The target was the UPF0235 protein MCMEM_0202 from Methanococcoides.

Target sequence: MSFENALKNKGDSTTIDLEVTPGAKKAIFPGGYNQWRQRIEIRLTSAAQKGKANDELITTLADFFGTSTSSVIIKAGSRSTKKTVEIYDLKYDEAVKTLGDLI

Starting nanobody, numbered sequentially along the chain: QVQLQESGGGLVQAGGSLRLSCTTSGRTSGLVTWSWFRQAPGEEREFVGAIGRVRGKTYYADSVKGRFTISRDNAKNTFYLQMNSLKTEDTAVYYCAAGLYAGGPELPENYDYWGQGTQVTVSS

In silico complex, binder last:
Amino acid sequence: MSFENALKNKGDSTTIDLEVTPGAKKAIFPGGYNQWRQRIEIRLTSAAQKGKANDELITTLADFFGTSTSSVIIKAGSRSTKKTVEIYDLKYDEAVKTLGDLI
Amino acid sequence: QVQLQESGGGLVQAGGSLRLSCTTSGRTSGLVTWSWFRQAPGEEREFVGAIGRVRGKTYYADSVKGRFTISRDNAKNTFYLQMNSLKTEDTAVYYCAAGLYAGGPELPENYDYWGQGTQVTVSS
């Protein structure tokens, strides 16, 4: 329920507000929900170097939701641990159900 | 807390077919990715293929694409590797794996649980 505050319904797409931890020993998604920041947590193994963590983020979300990587667009926070991603070809209700089964 | 067990390995002639099974048990509800790896003697472990929880997205190594098919039966907590048109270079110990993380399905470090392995031997 509360994790839904990190999601926005865009019709045929969904945005997700994320808290990204790069350089982790183990990759995790979803890594939980941060109530204070209203963001779904993700841990990535890639370092915070330019582009590497973003590439892993895009691939991770596409793999998790079963979409193409071209459907996953970083809309805000490209250089920040606080990112907003829009996933085309992912409906809001599908995203809520999928994440709710795991969070 | 999750156990994986492979079955279906054995000896088969080149050009033949074999189906591997991996049964999962325990607290499986958090699993999001299921995969097969293989390892020949003296070689590093090689990704074979994976299947994702959402929409059943599949992934294959180039060396097996078109010949191998991965599938999952959620009701039986089992996933499979159908191997067709087998070649002698497919000879290896095949391991099933499952993970709580979907990204990088070809990377063995992204998997949390592993089976013990089953031998597949392809004779010419």

All structures and outcomes described here were predicted by computation, and none was measured in an experiment.

## Mutant 1: V32 and D112

V32->W + D112->W was predicted to be harmful relative to the starting nanobody, which remained the parent. V32 in CDR1 had rested against target L102, while D112 in CDR3 formed a salt bridge with target K26. The mutant could not be placed reliably on the target. Tryptophan may have crowded the first site, and it could not supply the negative charge at the second.

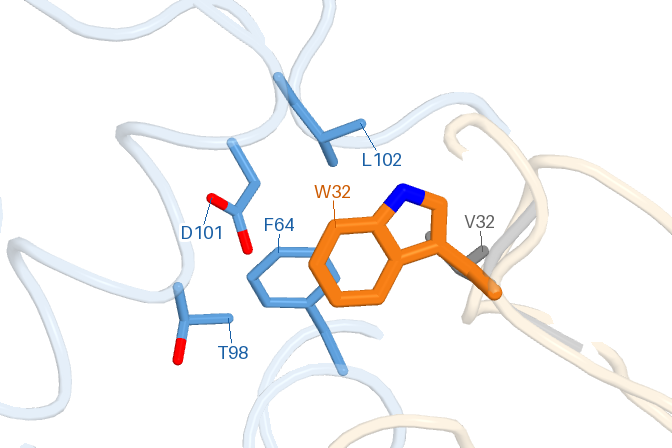
V32->W near target F64, T98, D101 and L102, with the old side chain in gray, the new one in orange and target residues in blue. These views use one predicted model apiece and draw its polar contacts as dashes; the text follows the consensus of the predictions, so the two can differ.

## Mutant 2: R55 and G103

R55->Q + G103->Q scored below the parent. R55 in CDR2 had lain against target G66, hydrogen-bonded to the backbone of target D89 and formed salt bridges with D89 and E94. G103 in CDR3 only grazed target T60 and D63. No dependable complex emerged, but neutral glutamine could not have preserved the salt bridges.

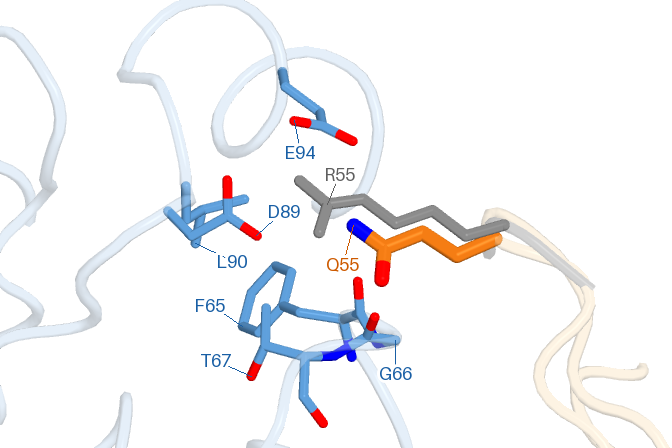
R55->Q, overlaid on the parent's pose, near target G66, D89 and E94.

## Mutant 3: R53 and P105

R53->S + P105->I was computed to be unfavorable. In the parent, R53 in CDR2 leaned on target L102, and P105 in CDR3 brushed target D63. The mutant's position was uncertain. Serine lacks arginine's reach and isoleucine lacks proline's backbone constraint, so either change might have mattered.

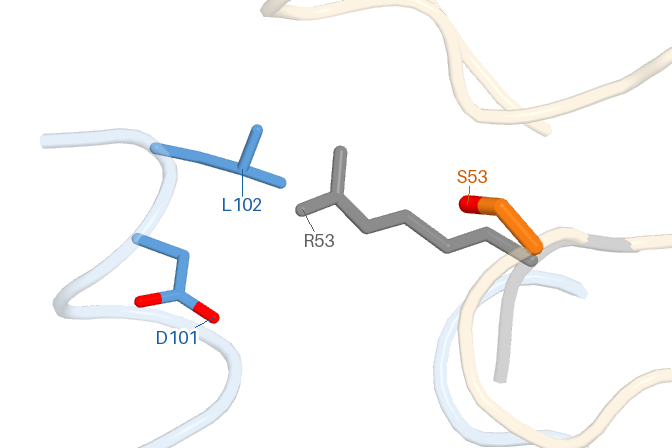
R53->S beside target D101 and L102.

## Mutant 4: R53 and Y101

The pair R53->L + Y101->I was predicted to be harmful. Besides altering the R53 contact with target L102, it removed a CDR3 tyrosine that had packed against target A27, I28 and T60 and hydrogen-bonded to target E56 and T60. The new contacts could not be established, though isoleucine offers neither a flat ring nor a hydroxyl.

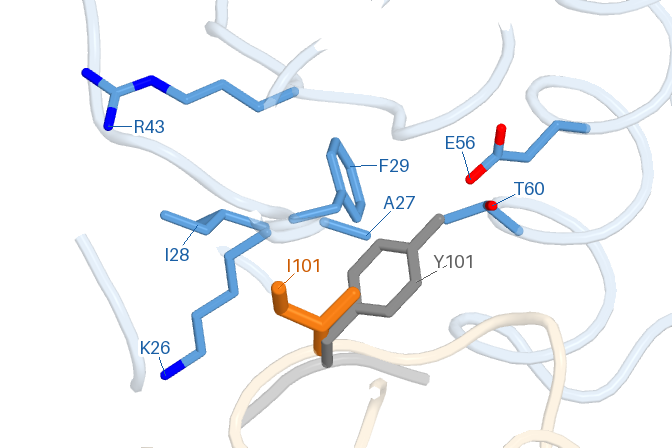
Y101->I, superimposed on the parent's pose, among target A27, I28, E56 and T60.

## Mutant 5: K57 and G103

With K57->S + G103->R, the nanobody scored below the parent. K57 in CDR2 had paired with target D63, lain along target G66 and hydrogen-bonded to the backbone of target T67. Serine was probably too short to do the same, and arginine may have been hard to accommodate at 103. Without a reliable pose, both ideas remained inferences.

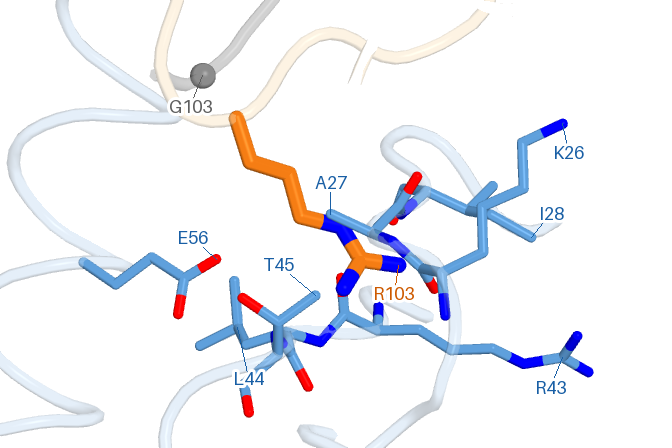
G103->R, placed on the parent's pose, near target K26, I28, R43 and E56.

## Mutant 6: K57 and D112

K57->E + D112->P was computed to be unfavorable. Both original residues had formed salt bridges, K57 with target D63 and D112 with target K26. The mutant had no well-defined placement. Glutamate would be expected to repel the target's aspartate, while proline removed a charge and restricted the CDR3 backbone.

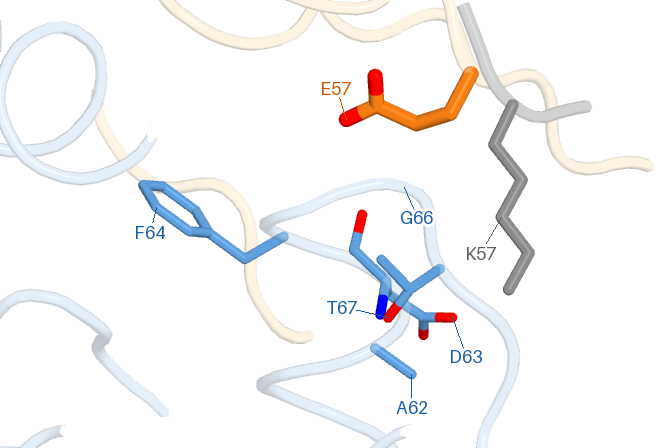
K57->E near target D63, G66 and T67.

## Mutant 7: Y59 and Y101

Combining Y59->G + Y101->W was predicted to be harmful. Y59 in CDR2 had both packed against and hydrogen-bonded to target D63, and glycine left no side chain for either role. Tryptophan kept position 101 aromatic but may have fitted poorly by target I28 and T60. The modelled complex was too uncertain to show this.

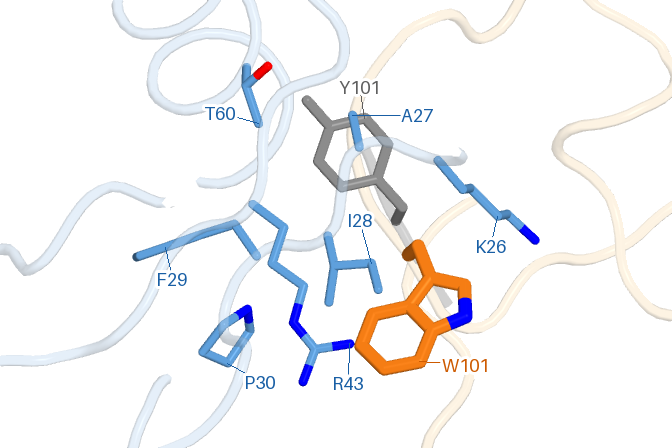
Y101->W near target A27, I28, F29 and T60.

## Mutant 8: A102 and G103

A102->L + G103->N scored below the parent. The binder's small A102 had nestled against target D63 and F64, with G103 skimming the surface beside it. No trustworthy pose was obtained, but enlarging both residues may have kept CDR3 from approaching as closely.

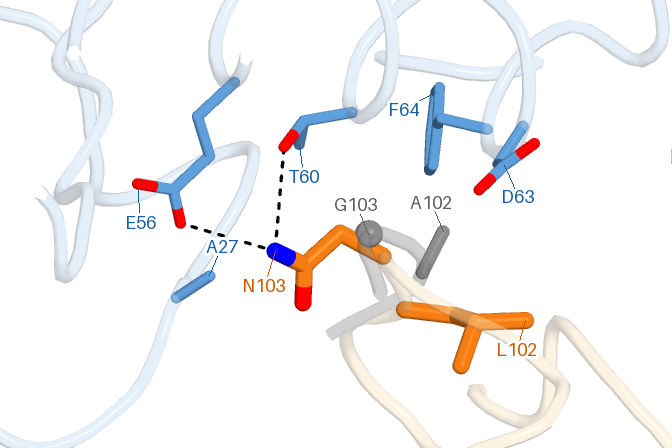
A102->L + G103->N near target T60, D63 and F64.

## Mutant 9: R53, V54, Y101 and D112

The combination R53->I + V54->Y + Y101->R + D112->G was computed to be unfavorable. V54 in CDR2 had sat on a largely hydrophobic patch formed by target F64, F65 and T98, where tyrosine may have been too large. The binder's partners for target L102, I28 and K26 changed too, and with the pose unresolved, no single cause could be assigned.

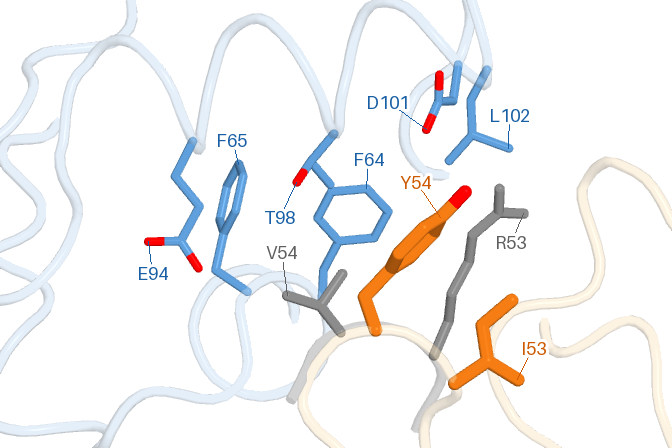
V54->Y + R53->I, overlaid on the parent's pose, near target F64, F65, T98 and L102.

## Mutant 10: V54 and R55

V54->N + R55->D was predicted to be harmful. The mutant's orientation was unclear. In the parent's arrangement, asparagine would have put a polar amide against target F64 and F65, and aspartate would have faced the like charges of target D89 and E94. Both were plausible mismatches.

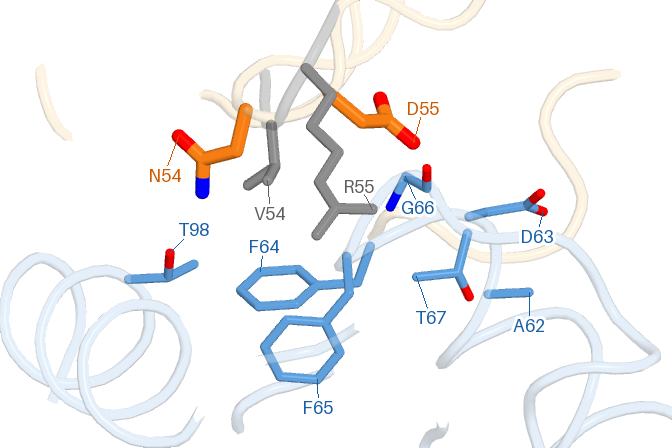
V54->N + R55->D, superimposed on the parent's pose, near target F64, F65, G66 and T98.

## Mutant 11: R55 and N110

The mutant carrying R55->I + N110->D scored below the parent, which was still the starting nanobody. N110 in CDR3 had no persistent target contact, so losing the R55 salt bridges to target D89 and E94 seemed the likelier cause. There was no reliable complex to support that reading.

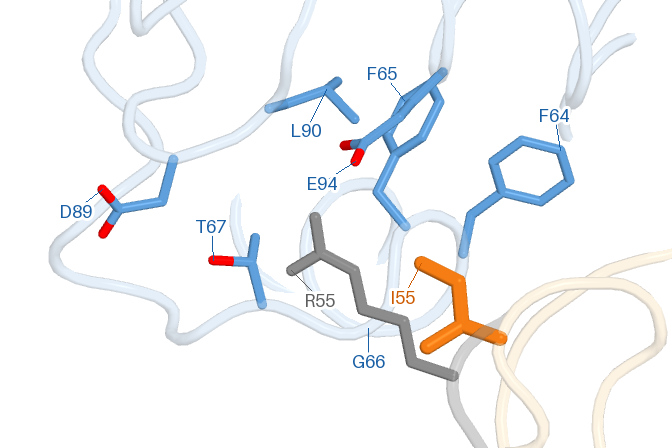
R55->I near target G66, D89, L90 and E94.

## Mutant 12: G30 and L107

G30->R + L107->E scored far above the parent, and both mutations were carried forward. G30 in CDR1 had only grazed L102, near the target's C terminus. R30 lay against that leucine and hydrogen-bonded to its backbone, a role suited to arginine's long aliphatic stem and polar tip. Position 107 in CDR3 made no lasting contact before or after.

Elsewhere, binder A102 gained a backbone-to-backbone hydrogen bond with target F29, while binder Y101 lost its packing on target A27. R30 offered the most direct explanation for the gain, although an indirect effect of E107 could not be excluded.

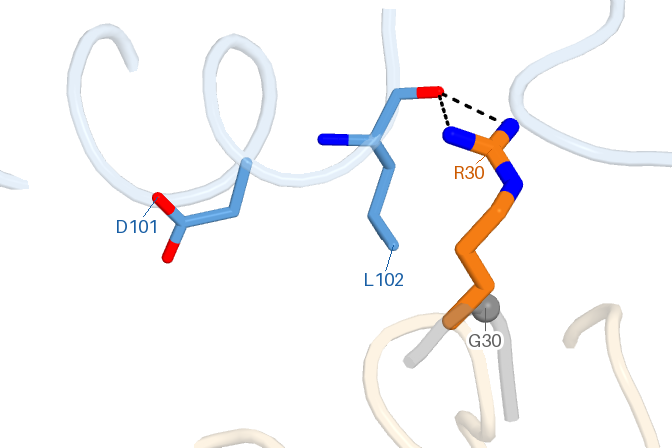
G30->R beside target D101 and L102.

## Mutant 13: G104 and D112

Against the new parent, G104->L + D112->G was computed to be strongly unfavorable. L104 in CDR3 made a backbone hydrogen bond to target D63, which glycine had scarcely touched, but G112 gave up the salt bridge with target K26.

Binder R53 also traded the parent's salt bridge with target D101 for packing on target L102. Binder Y59 stopped packing on target D63, and the backbone bond from A102 to target F29 disappeared. Although Y101 gained packing on target A27 and a hydrogen bond to target T60, the losses apparently weighed more.

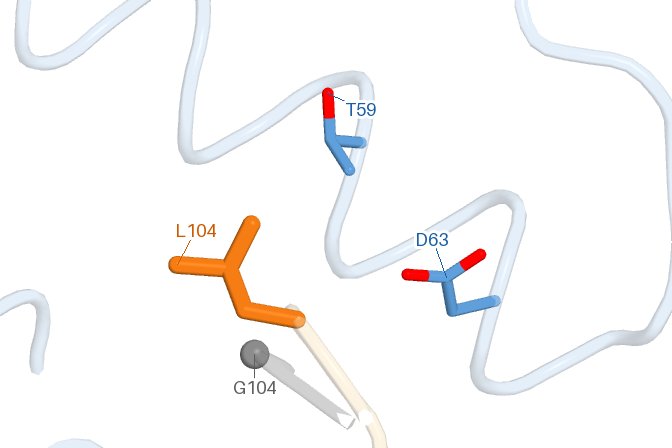
G104->L near target T59 and D63.

## Mutant 14: R53 and R55

R53->M + R55->N was predicted to be very harmful. In the parent these arginines had engaged acidic residues, R53 pairing with target D101 and R55 with target D89 and E94. The neutral replacements yielded no credible pose, consistent with a need for positive charge along this part of CDR2.

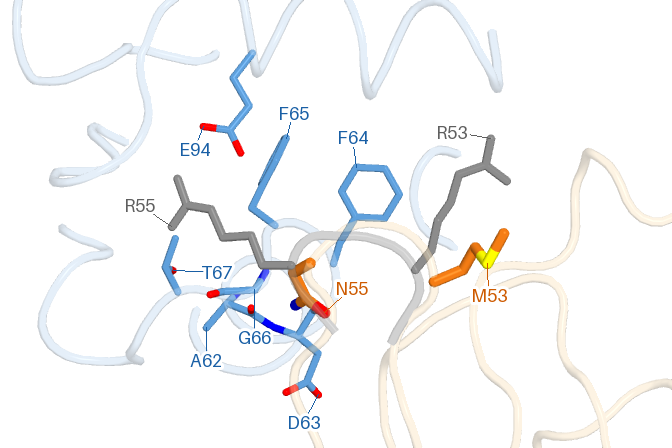
R55->N + R53->M, placed on the parent's pose, near target F64, F65, G66 and E94.

## Mutant 15: G56 and N110

G56->N + N110->A was predicted to be helpful, and this mutant became the parent. Binder position 56 in CDR2 had no stable target contact with either residue, and position 110 only brushed target K26 before and after. Binder Y101 gained packing against K26. The mutated residues' own contacts did not explain the improvement, which may have come from altered loop conformations.

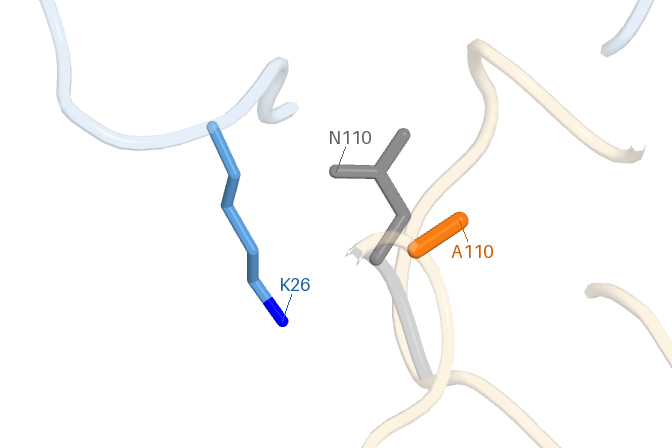
N110->A beside target K26.

## Mutant 16: G99, P105, E106 and E109

G99->A + P105->L + E106->R + E109->S, all in CDR3, was computed to be favorable and was kept. L105 packed against target D63, which proline had touched only lightly. Positions 99 and 106 still made no consistent contact, and 109 still only skimmed target K26.

Meanwhile, target D63 lost its salt bridge with binder K57 and its packing with binder A102, and Y101 no longer packed on target K26. Leucine's reach, or the loop's changed shape and charge, may have compensated, but the contributions could not be separated.

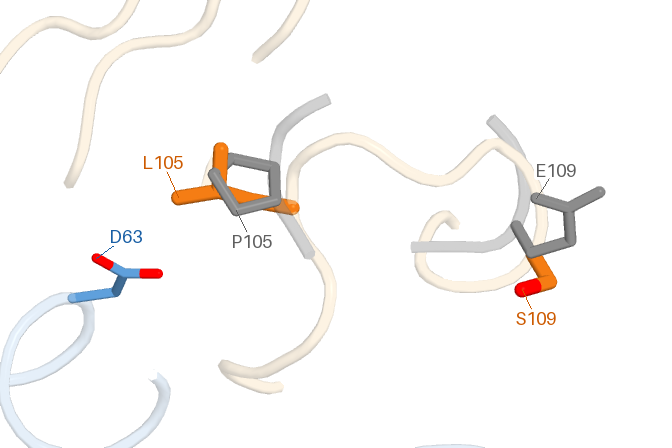
P105->L + E109->S, shown with target D63.

## The resulting design

Mutant 16 was the best design overall and scored far above the starting nanobody. It carried G30->R + G56->N + G99->A + P105->L + E106->R + L107->E + E109->S + N110->A.

Final sequence: QVQLQESGGGLVQAGGSLRLSCTTSGRTSRLVTWSWFRQAPGEEREFVGAIGRVRNKTYYADSVKGRFTISRDNAKNTFYLQMNSLKTEDTAVYYCAAALYAGGLREPSAYDYWGQGTQVTVSS

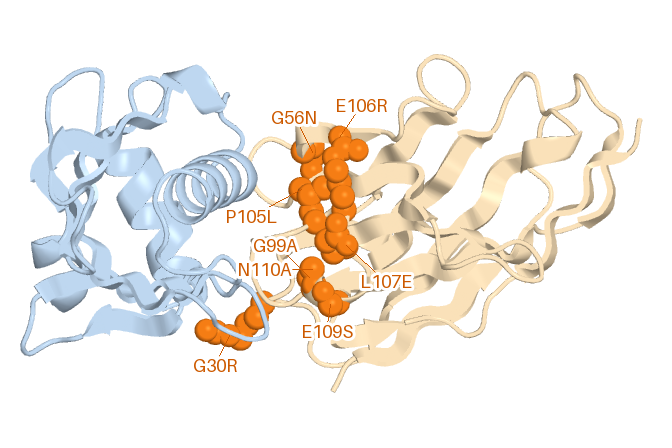
The final complex, with the target in pale blue, the nanobody in pale orange and the side chains that differ from the start as orange spheres.

## What the predictions favored

The predictions favored a CDR2 with positive charges around a compact hydrophobic residue. R53 paired with target D101 and R55 with target D89 and E94, while V54 sat on target F64, F65 and T98. The long K57 side chain reached target G66 and T67, and Y59 offered a ring and a hydrogen bond to target D63.

In CDR1, the preferred arrangement met target L102 with a modest hydrophobic residue, V32, and a long hydrogen-bond donor, R30. In CDR3, it placed aromatic Y101 on target I28, small A102 against target F64 and the F29 backbone, aliphatic L105 on target D63, and acidic D112 opposite target K26.

The changes to avoid, judging by these predictions, were removing or reversing the charges at binder positions 53, 55, 57 and 112, replacing the tyrosines at 59 and 101, adding bulk at 32, 54, 102 or 103, and making 54 polar. Each was tried only alongside other mutations, so these preferences remained inferences. Every mutant that replaced an established contact residue scored below its parent, whereas the favorable ones changed only positions that had little or no contact with the target.